Designing a minibinder against a DUF3303 domain-containing protein

The starting design is an 81-residue minibinder that lays two helices across the target, a DUF3303 domain-containing protein from Alcaligenaceae. All structures and outcomes here come from computation, so they are plausible predictions that no experiment has checked.

Target sequence: MKTYVALMFAKPEDIGTYGKEVAAAIKSVAGSRMIYVEGGAHMVAIGFATNVEEALIRSTFAKLGRSEQRTWVLPLDSAVHIDQALMDWARKQVPVSPFST

Starting design: SEEEDTLEQLDTFEKGLDEVIAGKKKTLFYIAKAVFKRIHAELLATGMYESSPKVREAMERIEKKINDHAAKIEAEEAANN

Modelled complex:
């Protein structure tokens, strides 16, 4: 299981419609396992966890590319040069113990 | 044009960054910082950075905002001990 974040940015009039397309793409690779959502009028980040191969994730998001709208997908569990704050965020987004009763 | 599309994307990114900074959304800020490095690499690879003074100016302005805010966060966290 690997953790990713998708960052999308678009104009305020487009963010809602584009966000629905991005959310559908995330559901297609991760189902309902969206761990984090934060954003504003121009920029939204969506965290998700999946066992789907990274290449399939990238091809899924590549189909969303529009000239005025961008989505970037970052892996959070293996990058050599990822900021410590981003890695701390990723650790907090994955359940610590799914077997805790 | 390709230049105009790039400038529009950077303007949208910068407005989103300004909102993130003003809202003190630290996690979203660091995500945006990581994405900005990838945008920079793409613009270098396509030659847009070298061919457009306007794109260079926008990228340098955004980079300064990112670096200034990152330094502010680090200084504030150090001072709170």

The binder's first helix reaches the target's Phe9 and the loops carrying Lys11, His42 and Glu68. Its second helix covers mostly nonpolar strand residues, including target Val5, Leu7, Met43, Trp72 and Leu74, while the connecting loop meets target Glu38. Each variant edits the binder and is compared with the baseline, the best design so far.

Variant 1. What follows from p.Gln9Phe and p.Ala32Met? Binder Gln9 touches target Phe9 and hydrogen-bonds to target Arg70, while Ala32 rests against target Met43.

Prediction: The variant is predicted to bind more weakly. Both new side chains keep the old neighbours, but a phenyl ring cannot supply the hydrogen bond to Arg70. That loss may matter, as may the added bulk at position 32.

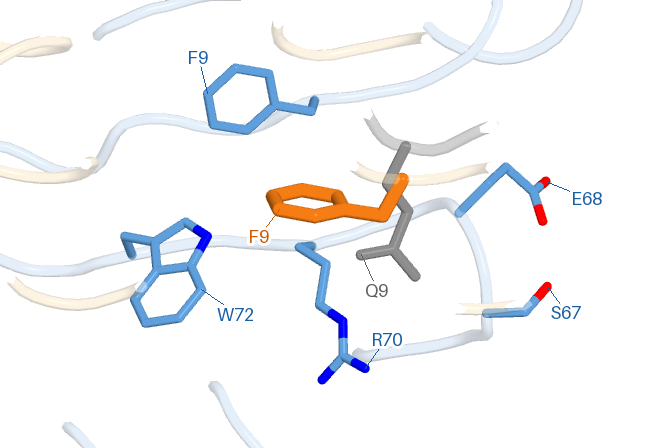
The p.Gln9Phe edit, with the old side chain in gray, the new one in orange, and target residues including Phe9, Arg70 and Trp72 in blue. Throughout, dashed lines are the polar contacts of just the one model drawn; a bond that most other predictions lack is treated as absent in the text.

Variant 2. How does the binder respond to p.Glu4Lys and p.Lys25Met? Glu4 has no steady target contact. Lys25, in the loop, lies against target Glu38 and hydrogen-bonds to the backbone of target Gly39.

Prediction: Predicted affinity rises, and both edits enter the baseline. Met25 stays against Glu38 without the hydrogen bond, Lys4 makes no steady contact, and binder Glu19 now touches target Gly40. Methionine may be easier to shield from water than lysine, but the contacts do not clearly explain the gain.

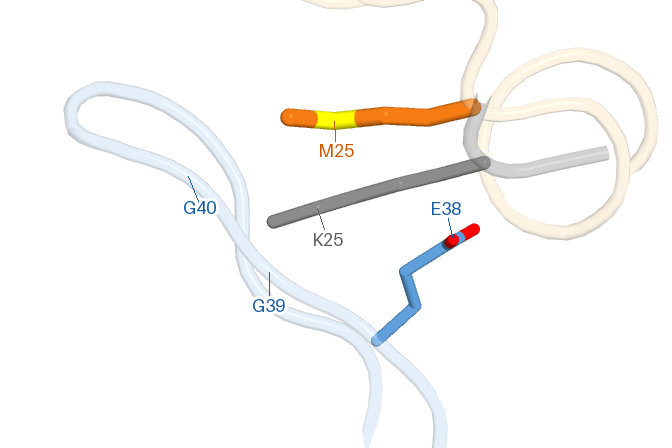
The p.Lys25Met edit beside target Glu38, Gly39 and Gly40.

Variant 3. What do p.Gln9His and p.Glu19Phe do? Gln9 touches target Phe9 and Arg70 and bonds to the target's Ser67 backbone. Glu19 hydrogen-bonds to the backbone of target Ala41 and His42, and to the His42 side chain.

Prediction: Predicted affinity falls. His9 gains a hydrogen bond to target Trp72, whereas Phe19 touches the target loop without bonding to it. Losing the carboxylate that holds this loop is a plausible cost.

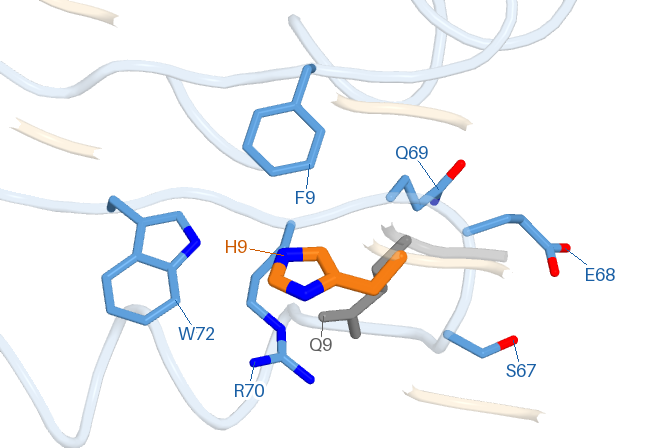
The p.Gln9His edit with target Phe9, Ser67, Arg70 and Trp72.

Variant 4. Where do p.Thr12Ile and p.Tyr30Phe lead? Thr12 sits against target Phe9 and Ala10, and Tyr30 only grazes target Ala79, Val80 and His81.

Prediction: This design is predicted to bind more tightly, and both edits are carried forward. Ile12 keeps the old contacts and adds target Lys11 and Glu68, while Phe30 merely brushes target Ile82. A larger nonpolar side chain probably fills the space at position 12 better, though neither edit is tried alone.

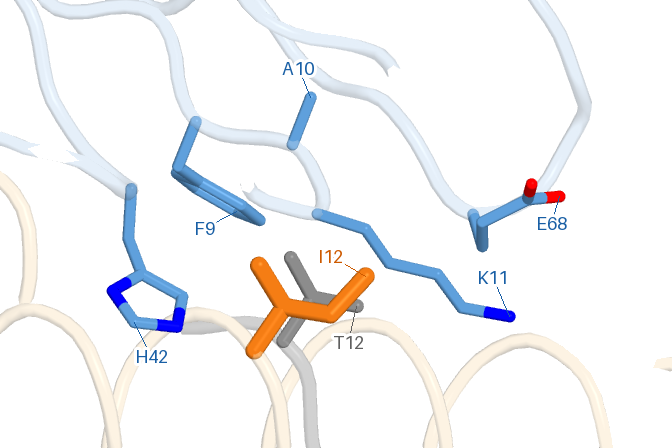
The p.Thr12Ile edit among target Phe9, Ala10, Lys11 and Glu68.

Variant 5. What happens with p.Glu19Arg and p.Met25Val? Glu19 bonds to the target loop at Ala41 and His42, and Met25 leans on target Glu38.

Prediction: Binding is predicted to weaken. Val25 still meets Glu38, and Arg19 bonds to His42, but the hydrogen bonds to the loop's backbone disappear. Arginine donates hydrogen bonds, so it is probably a poor substitute where a carboxylate accepts them.

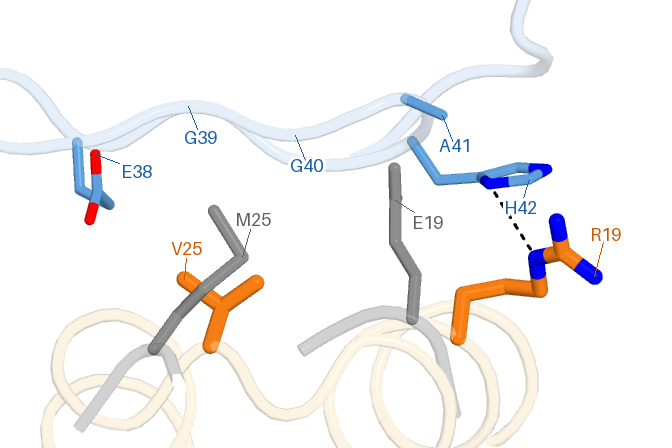
The p.Glu19Arg and p.Met25Val edits near target Glu38, Ala41 and His42.

Variant 6. How do p.Met25Phe and p.Ile31Val fare? Met25 touches target Glu38, while Ile31 nestles against target Val5, Leu7 and Ile82.

Prediction: Predicted affinity falls. Phe25 keeps the Glu38 contact, but the shorter Val31 no longer reaches Ile82. Leaving this hydrophobic patch less well filled could account for the decline.

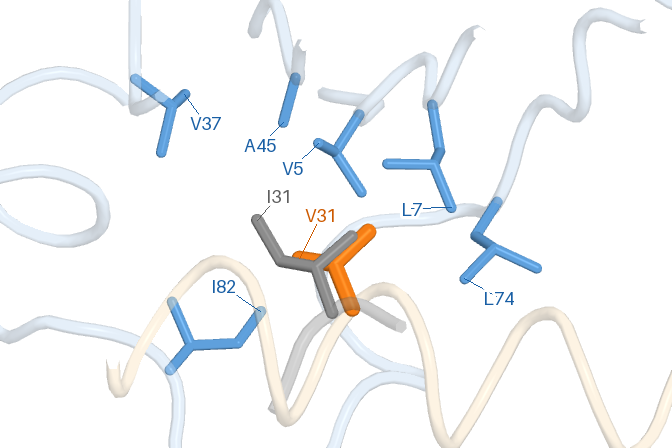
The p.Ile31Val edit with target Val5, Leu7 and Ile82.

Variant 7. What is the effect of p.Met25Val with p.Arg38Ile? Met25 meets target Glu38. Binder Arg38 lies across target Trp72 and Leu74, near the like-charged target Arg58.

Prediction: The variant is predicted to bind far more weakly. Val25 and Ile38 keep the old packing partners and the like-charge pairing is gone, yet hydrogen bonds to target Ser67, His42 and Glu38 vanish elsewhere. Short, branched side chains may seat the binder less well than long, flexible ones.

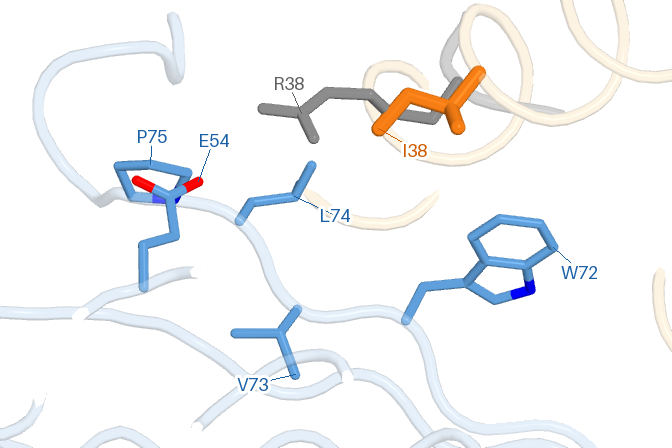
The p.Arg38Ile edit beside target Trp72, Val73 and Leu74.

Variant 8. What comes of p.Phe13Glu and p.Met25Ile? Phe13 contacts target Phe9 and Met43, and Met25 contacts target Glu38.

Prediction: Predicted affinity drops. Ile25 adds target Val37, but Glu13 loses Met43. Placing a charge against this nonpolar surface is likely to be costly, because a carboxylate gives up water without gaining a partner.

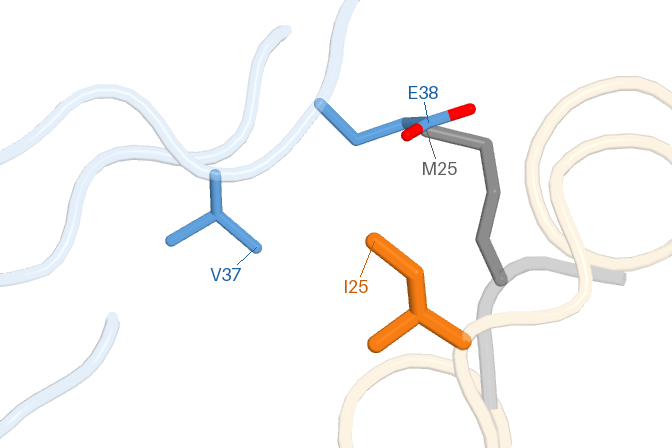
The p.Met25Ile edit near target Val37 and Glu38, with the old binder superimposed on the new pose.

Variant 9. How do p.Glu8Tyr and p.Ala32Met change things? Glu8 forms a salt bridge with target Lys11, although it also sits against the like-charged target Glu68. Ala32 touches target Met43.

Prediction: Weaker binding is predicted. Tyr8 touches Lys11 and Glu68 with no salt bridge, and Met32 finds no new partner. Met32 also features in the decline of variant 1, which hints that this position prefers something small.

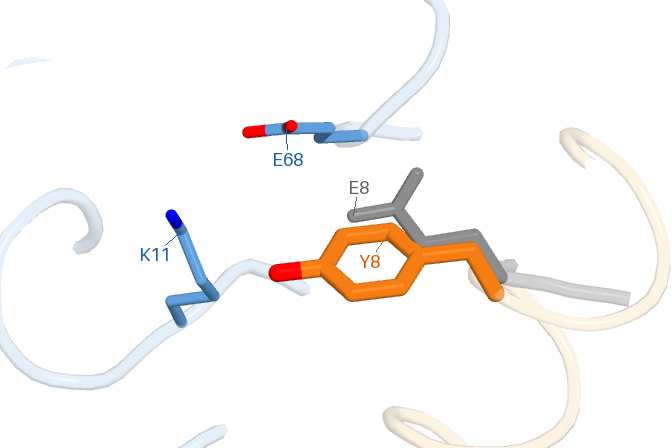
The p.Glu8Tyr edit with target Lys11 and Glu68.

Variant 10. What results from p.Phe13Met and p.Ile31Val? Phe13 rests on target Phe9 and Met43, and Ile31 on target Val5, Leu7 and Ile82.

Prediction: The pair lowers predicted affinity. Met13 trades Met43 for target Trp72, and Val31 again falls short of Ile82. Both edits remain hydrophobic, suggesting that shape and size matter here as well.

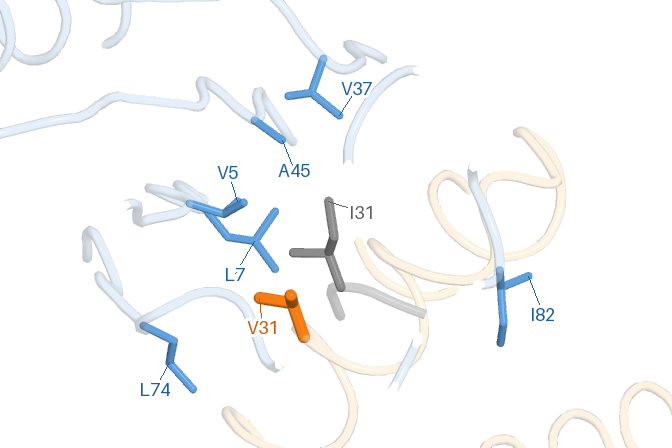
The p.Ile31Val edit among target Val5, Leu7, Leu74 and Ile82.

Variant 11. What do p.Arg38Met and p.Glu42His bring? Arg38 covers target Trp72 and Leu74 near target Arg58. Glu42 touches Trp72 and forms a salt bridge with target Arg70.

Prediction: Predicted affinity is about unchanged, so the baseline stands. Met38 keeps the packing and adds target Val73, while His42 on the binder keeps Trp72 but loses the salt bridge. A gain may offset a loss, or neither charge may matter much. Beside variant 7, this suggests that position 38 needs length more than charge.

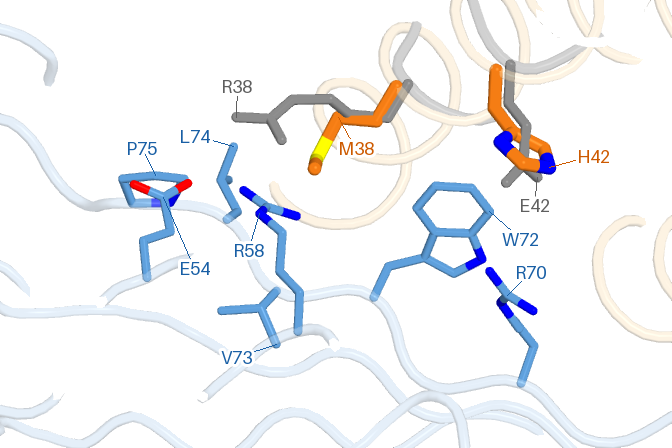
The p.Arg38Met and p.Glu42His edits with target Arg58, Arg70, Trp72 and Leu74.

Variant 12. Where does the design go with p.Phe13Met and p.Thr27Met? Phe13 touches target Phe9 and Met43, while Thr27 hydrogen-bonds to target Asp83.

Prediction: Predicted affinity falls sharply. Met13 retains only Phe9, and Met27 loses Asp83, just skimming target Tyr36, Glu38 and Leu86. The drop exceeds that of variant 10, which shares Met13, so the small polar threonine may be a better fit at position 27.

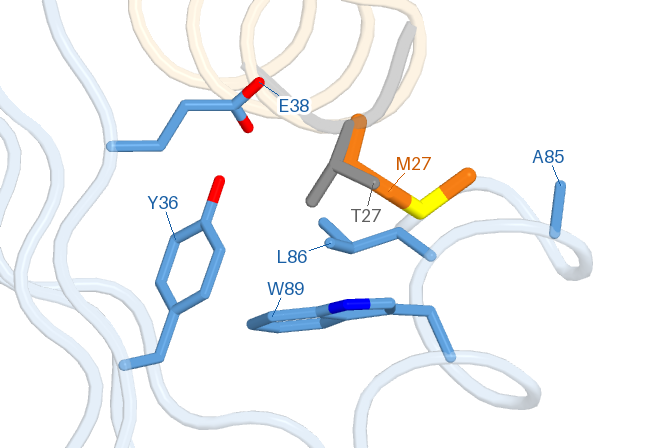
The p.Thr27Met edit near target Tyr36, Glu38 and Leu86, with the old binder overlaid on the new pose.

Variant 13. What happens under p.Glu8Asp and p.Gln9Asp? Glu8 pairs with target Lys11. Gln9 touches target Glu68 and Arg70 and bonds to the target's Ser67 backbone.

Prediction: The variant is predicted to bind about as tightly as the baseline, and is not kept. Asp8 loses the Lys11 salt bridge. Asp9 bonds to the Glu68 backbone and forms a salt bridge with Arg70, as binder Glu42 loses its own. These polar exchanges may roughly cancel.

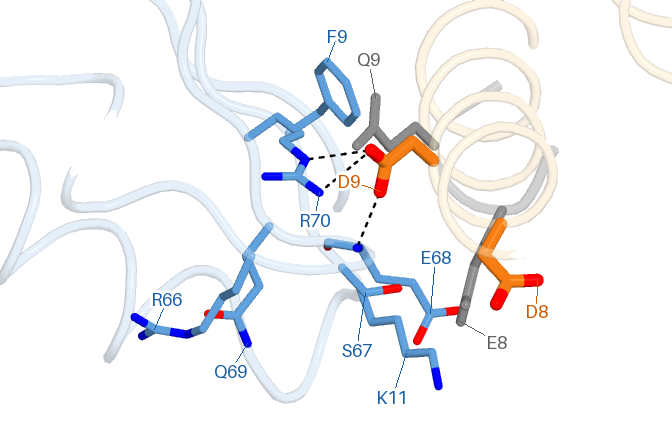
The p.Gln9Asp and p.Glu8Asp edits with target Lys11, Ser67, Glu68 and Arg70.

Variant 14. How does the interface take p.Leu28Gly and p.Ile31Leu? Leu28 lies against target Glu38, Gly39 and Met43, with a backbone hydrogen bond to Glu38. Ile31 meets target Val5, Leu7 and Ile82.

Prediction: Much weaker binding is predicted. Gly28 keeps only the backbone bond, and Leu31 swaps Ile82 for target Leu74. Glycine removes a whole side chain and tends to loosen helices, making it the likelier cause, although the edits are not separated.

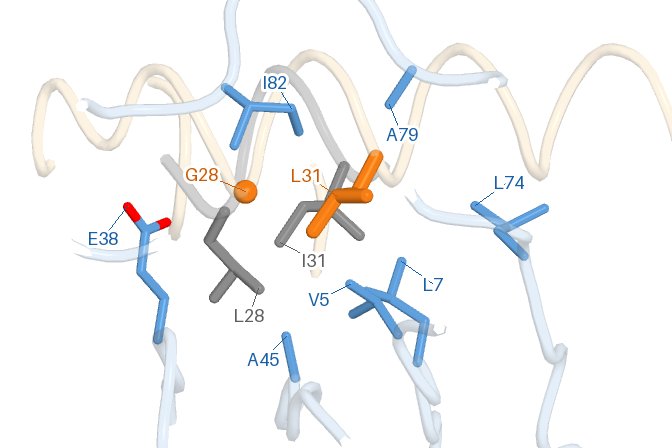
The p.Ile31Leu and p.Leu28Gly edits with target Val5, Leu7, Glu38, Leu74 and Ile82.

Variant 15. What follows from p.Glu8Leu and p.Gly16Ile? Glu8 makes its salt bridge to target Lys11, and Gly16 is only faintly in contact with target His42 and Met43.

Prediction: Predicted affinity falls. Leu8 scarcely reaches the target, while Ile16 gains target Leu7, Phe9, Met43 and Trp72. Binder Gln9 also shifts its hydrogen bond from target Ser67 to Trp72, so the added bulk may displace the first helix. The lost charge at position 8 is another candidate.

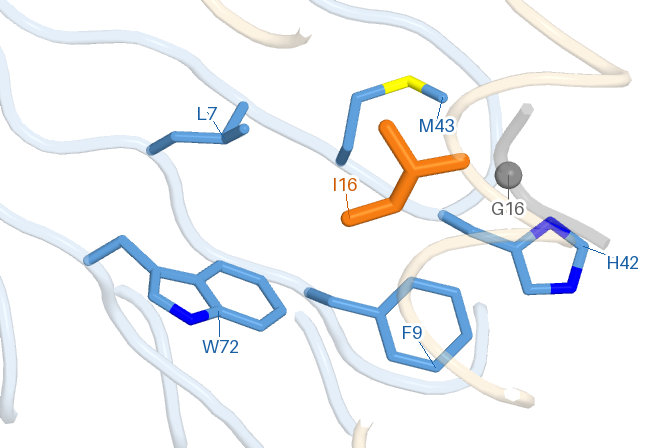
The p.Gly16Ile edit among target Leu7, Phe9, Met43 and Trp72.

Variant 16. How do p.Ile31Trp and p.Glu42Val turn out? Ile31 sits on target Val5, Leu7 and Ile82, while Glu42 engages target Arg70 and Trp72.

Prediction: This design is predicted to bind more weakly. Trp31 keeps Val5 but leaves Leu7 and Ile82 for target Leu74, Leu76 and Ala79. Val42 has no steady contact. Tryptophan may be too large for isoleucine's niche, and valine too short to reach Trp72.

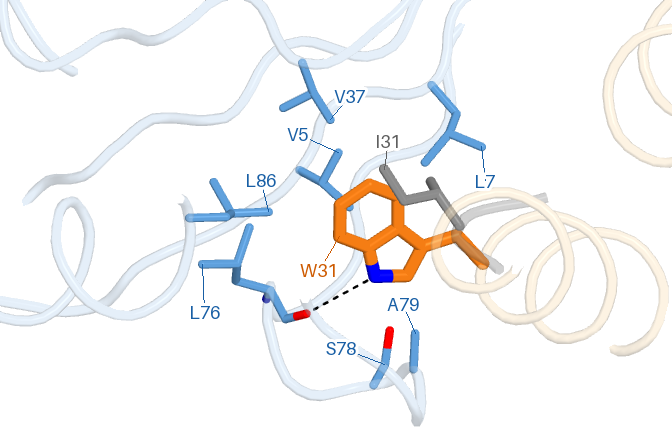
The p.Ile31Trp edit with target Val5, Leu7, Leu76 and Ala79.

Variant 17. What do p.Ile12Val and p.Phe13His do together? Ile12 touches target Phe9, Ala10, Lys11 and Glu68, and Phe13 touches target Phe9 and Met43.

Prediction: Predicted affinity holds about level, and the baseline stays. Val12 keeps the same partners. His13 keeps Phe9, exchanges Met43 for target Arg70 and hydrogen-bonds to target Trp72. A flat ring may be what position 13 needs, though the binder's pose shifts, which blurs the comparison.

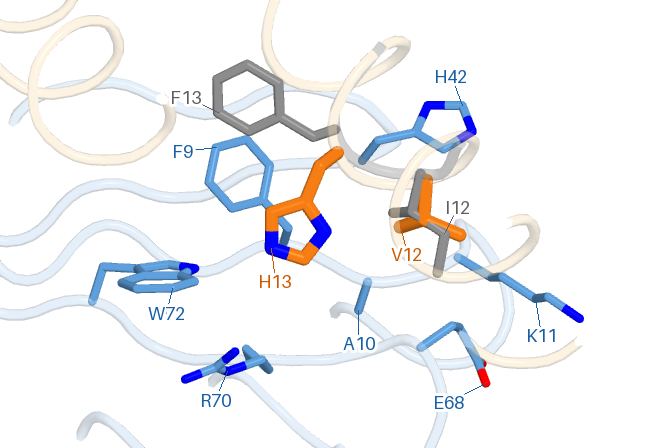
The p.Ile12Val and p.Phe13His edits with target Phe9, Lys11, Arg70 and Trp72.

Variant 18. What is the result of p.Lys15Leu and p.Val35Leu? Lys15 lies against target His42, and Val35 fits among target Leu7, Trp72 and Leu74.

Prediction: Predicted affinity falls steeply. Leu15 hardly meets His42, Leu35 loses Leu74, and binder Arg38 comes away from Trp72. The longer leucine at position 35 may push the second helix off a closely fitted surface.

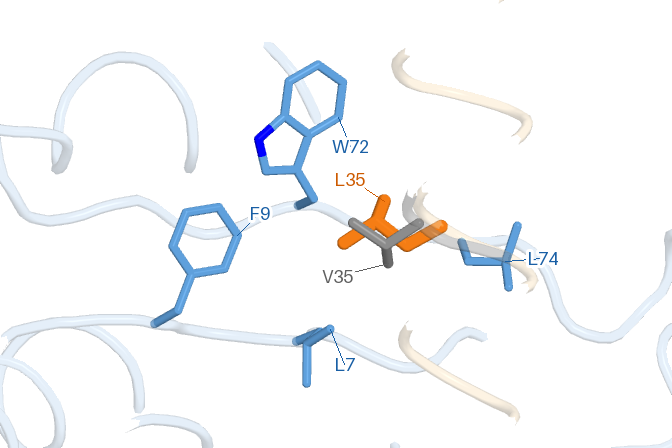
The p.Val35Leu edit among target Leu7, Trp72 and Leu74.

Variant 19. How do p.Lys15Ala and p.Ile39Met fare? Lys15 touches target His42, and Ile39 touches target Trp72.

Prediction: Predicted affinity hardly moves, and neither edit is kept. Ala15 and Met39 retain those same partners. Lysine therefore seems dispensable at position 15, which points tentatively to Leu35 as the problem in variant 18.

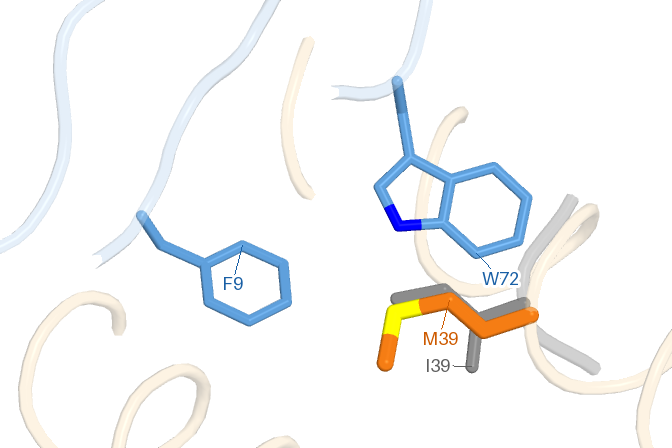
The p.Ile39Met edit beside target Phe9 and Trp72.

The best design overall is variant 4, which carries p.Glu4Lys, p.Thr12Ile, p.Lys25Met and p.Tyr30Phe. It is predicted to bind far more tightly than the starting design, and its interface is modelled with confidence.

Final design: SEEKDTLEQLDIFEKGLDEVIAGKMKTLFFIAKAVFKRIHAELLATGMYESSPKVREAMERIEKKINDHAAKIEAEEAANN

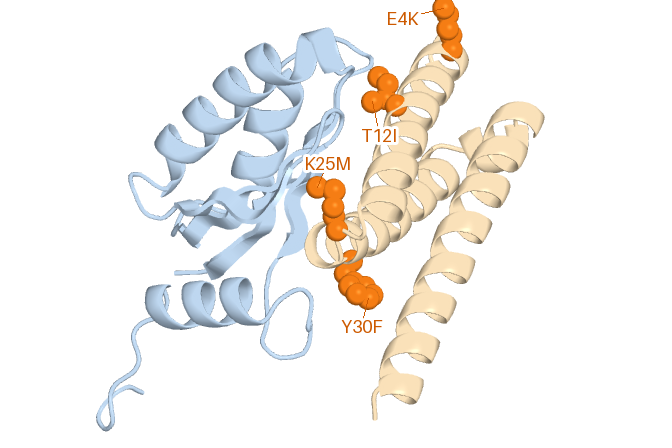
The whole final complex, with the target in pale blue, the binder in pale orange and the side chains that differ from the start as orange spheres.

What does this target want from a binder? Because every variant pairs its edits, preferences at single positions remain inferences. The predictions favor a closely fitted hydrophobic core on the target's strands: Leu28 against target Met43, Ile31 against target Val5, Leu7 and Ile82, and Val35 among target Leu7, Trp72 and Leu74. Around target Phe9, they favor a branched nonpolar residue at binder position 12 and an aromatic ring at 13. Long, flexible side chains appear to suit binder positions 25 and 38, while 16 and 32 seem best kept small.

At the rim, the predictions favor Glu19 bonding to the target's Ala41 and His42 loop, Thr27 near target Asp83, an acidic residue at position 8, and glutamine or aspartate at 9. Binder positions 15, 39 and 42 tolerate some substitutions. They argue against resizing core side chains, placing a charge at position 13, and replacing the rim's hydrogen-bonding groups with nonpolar bulk.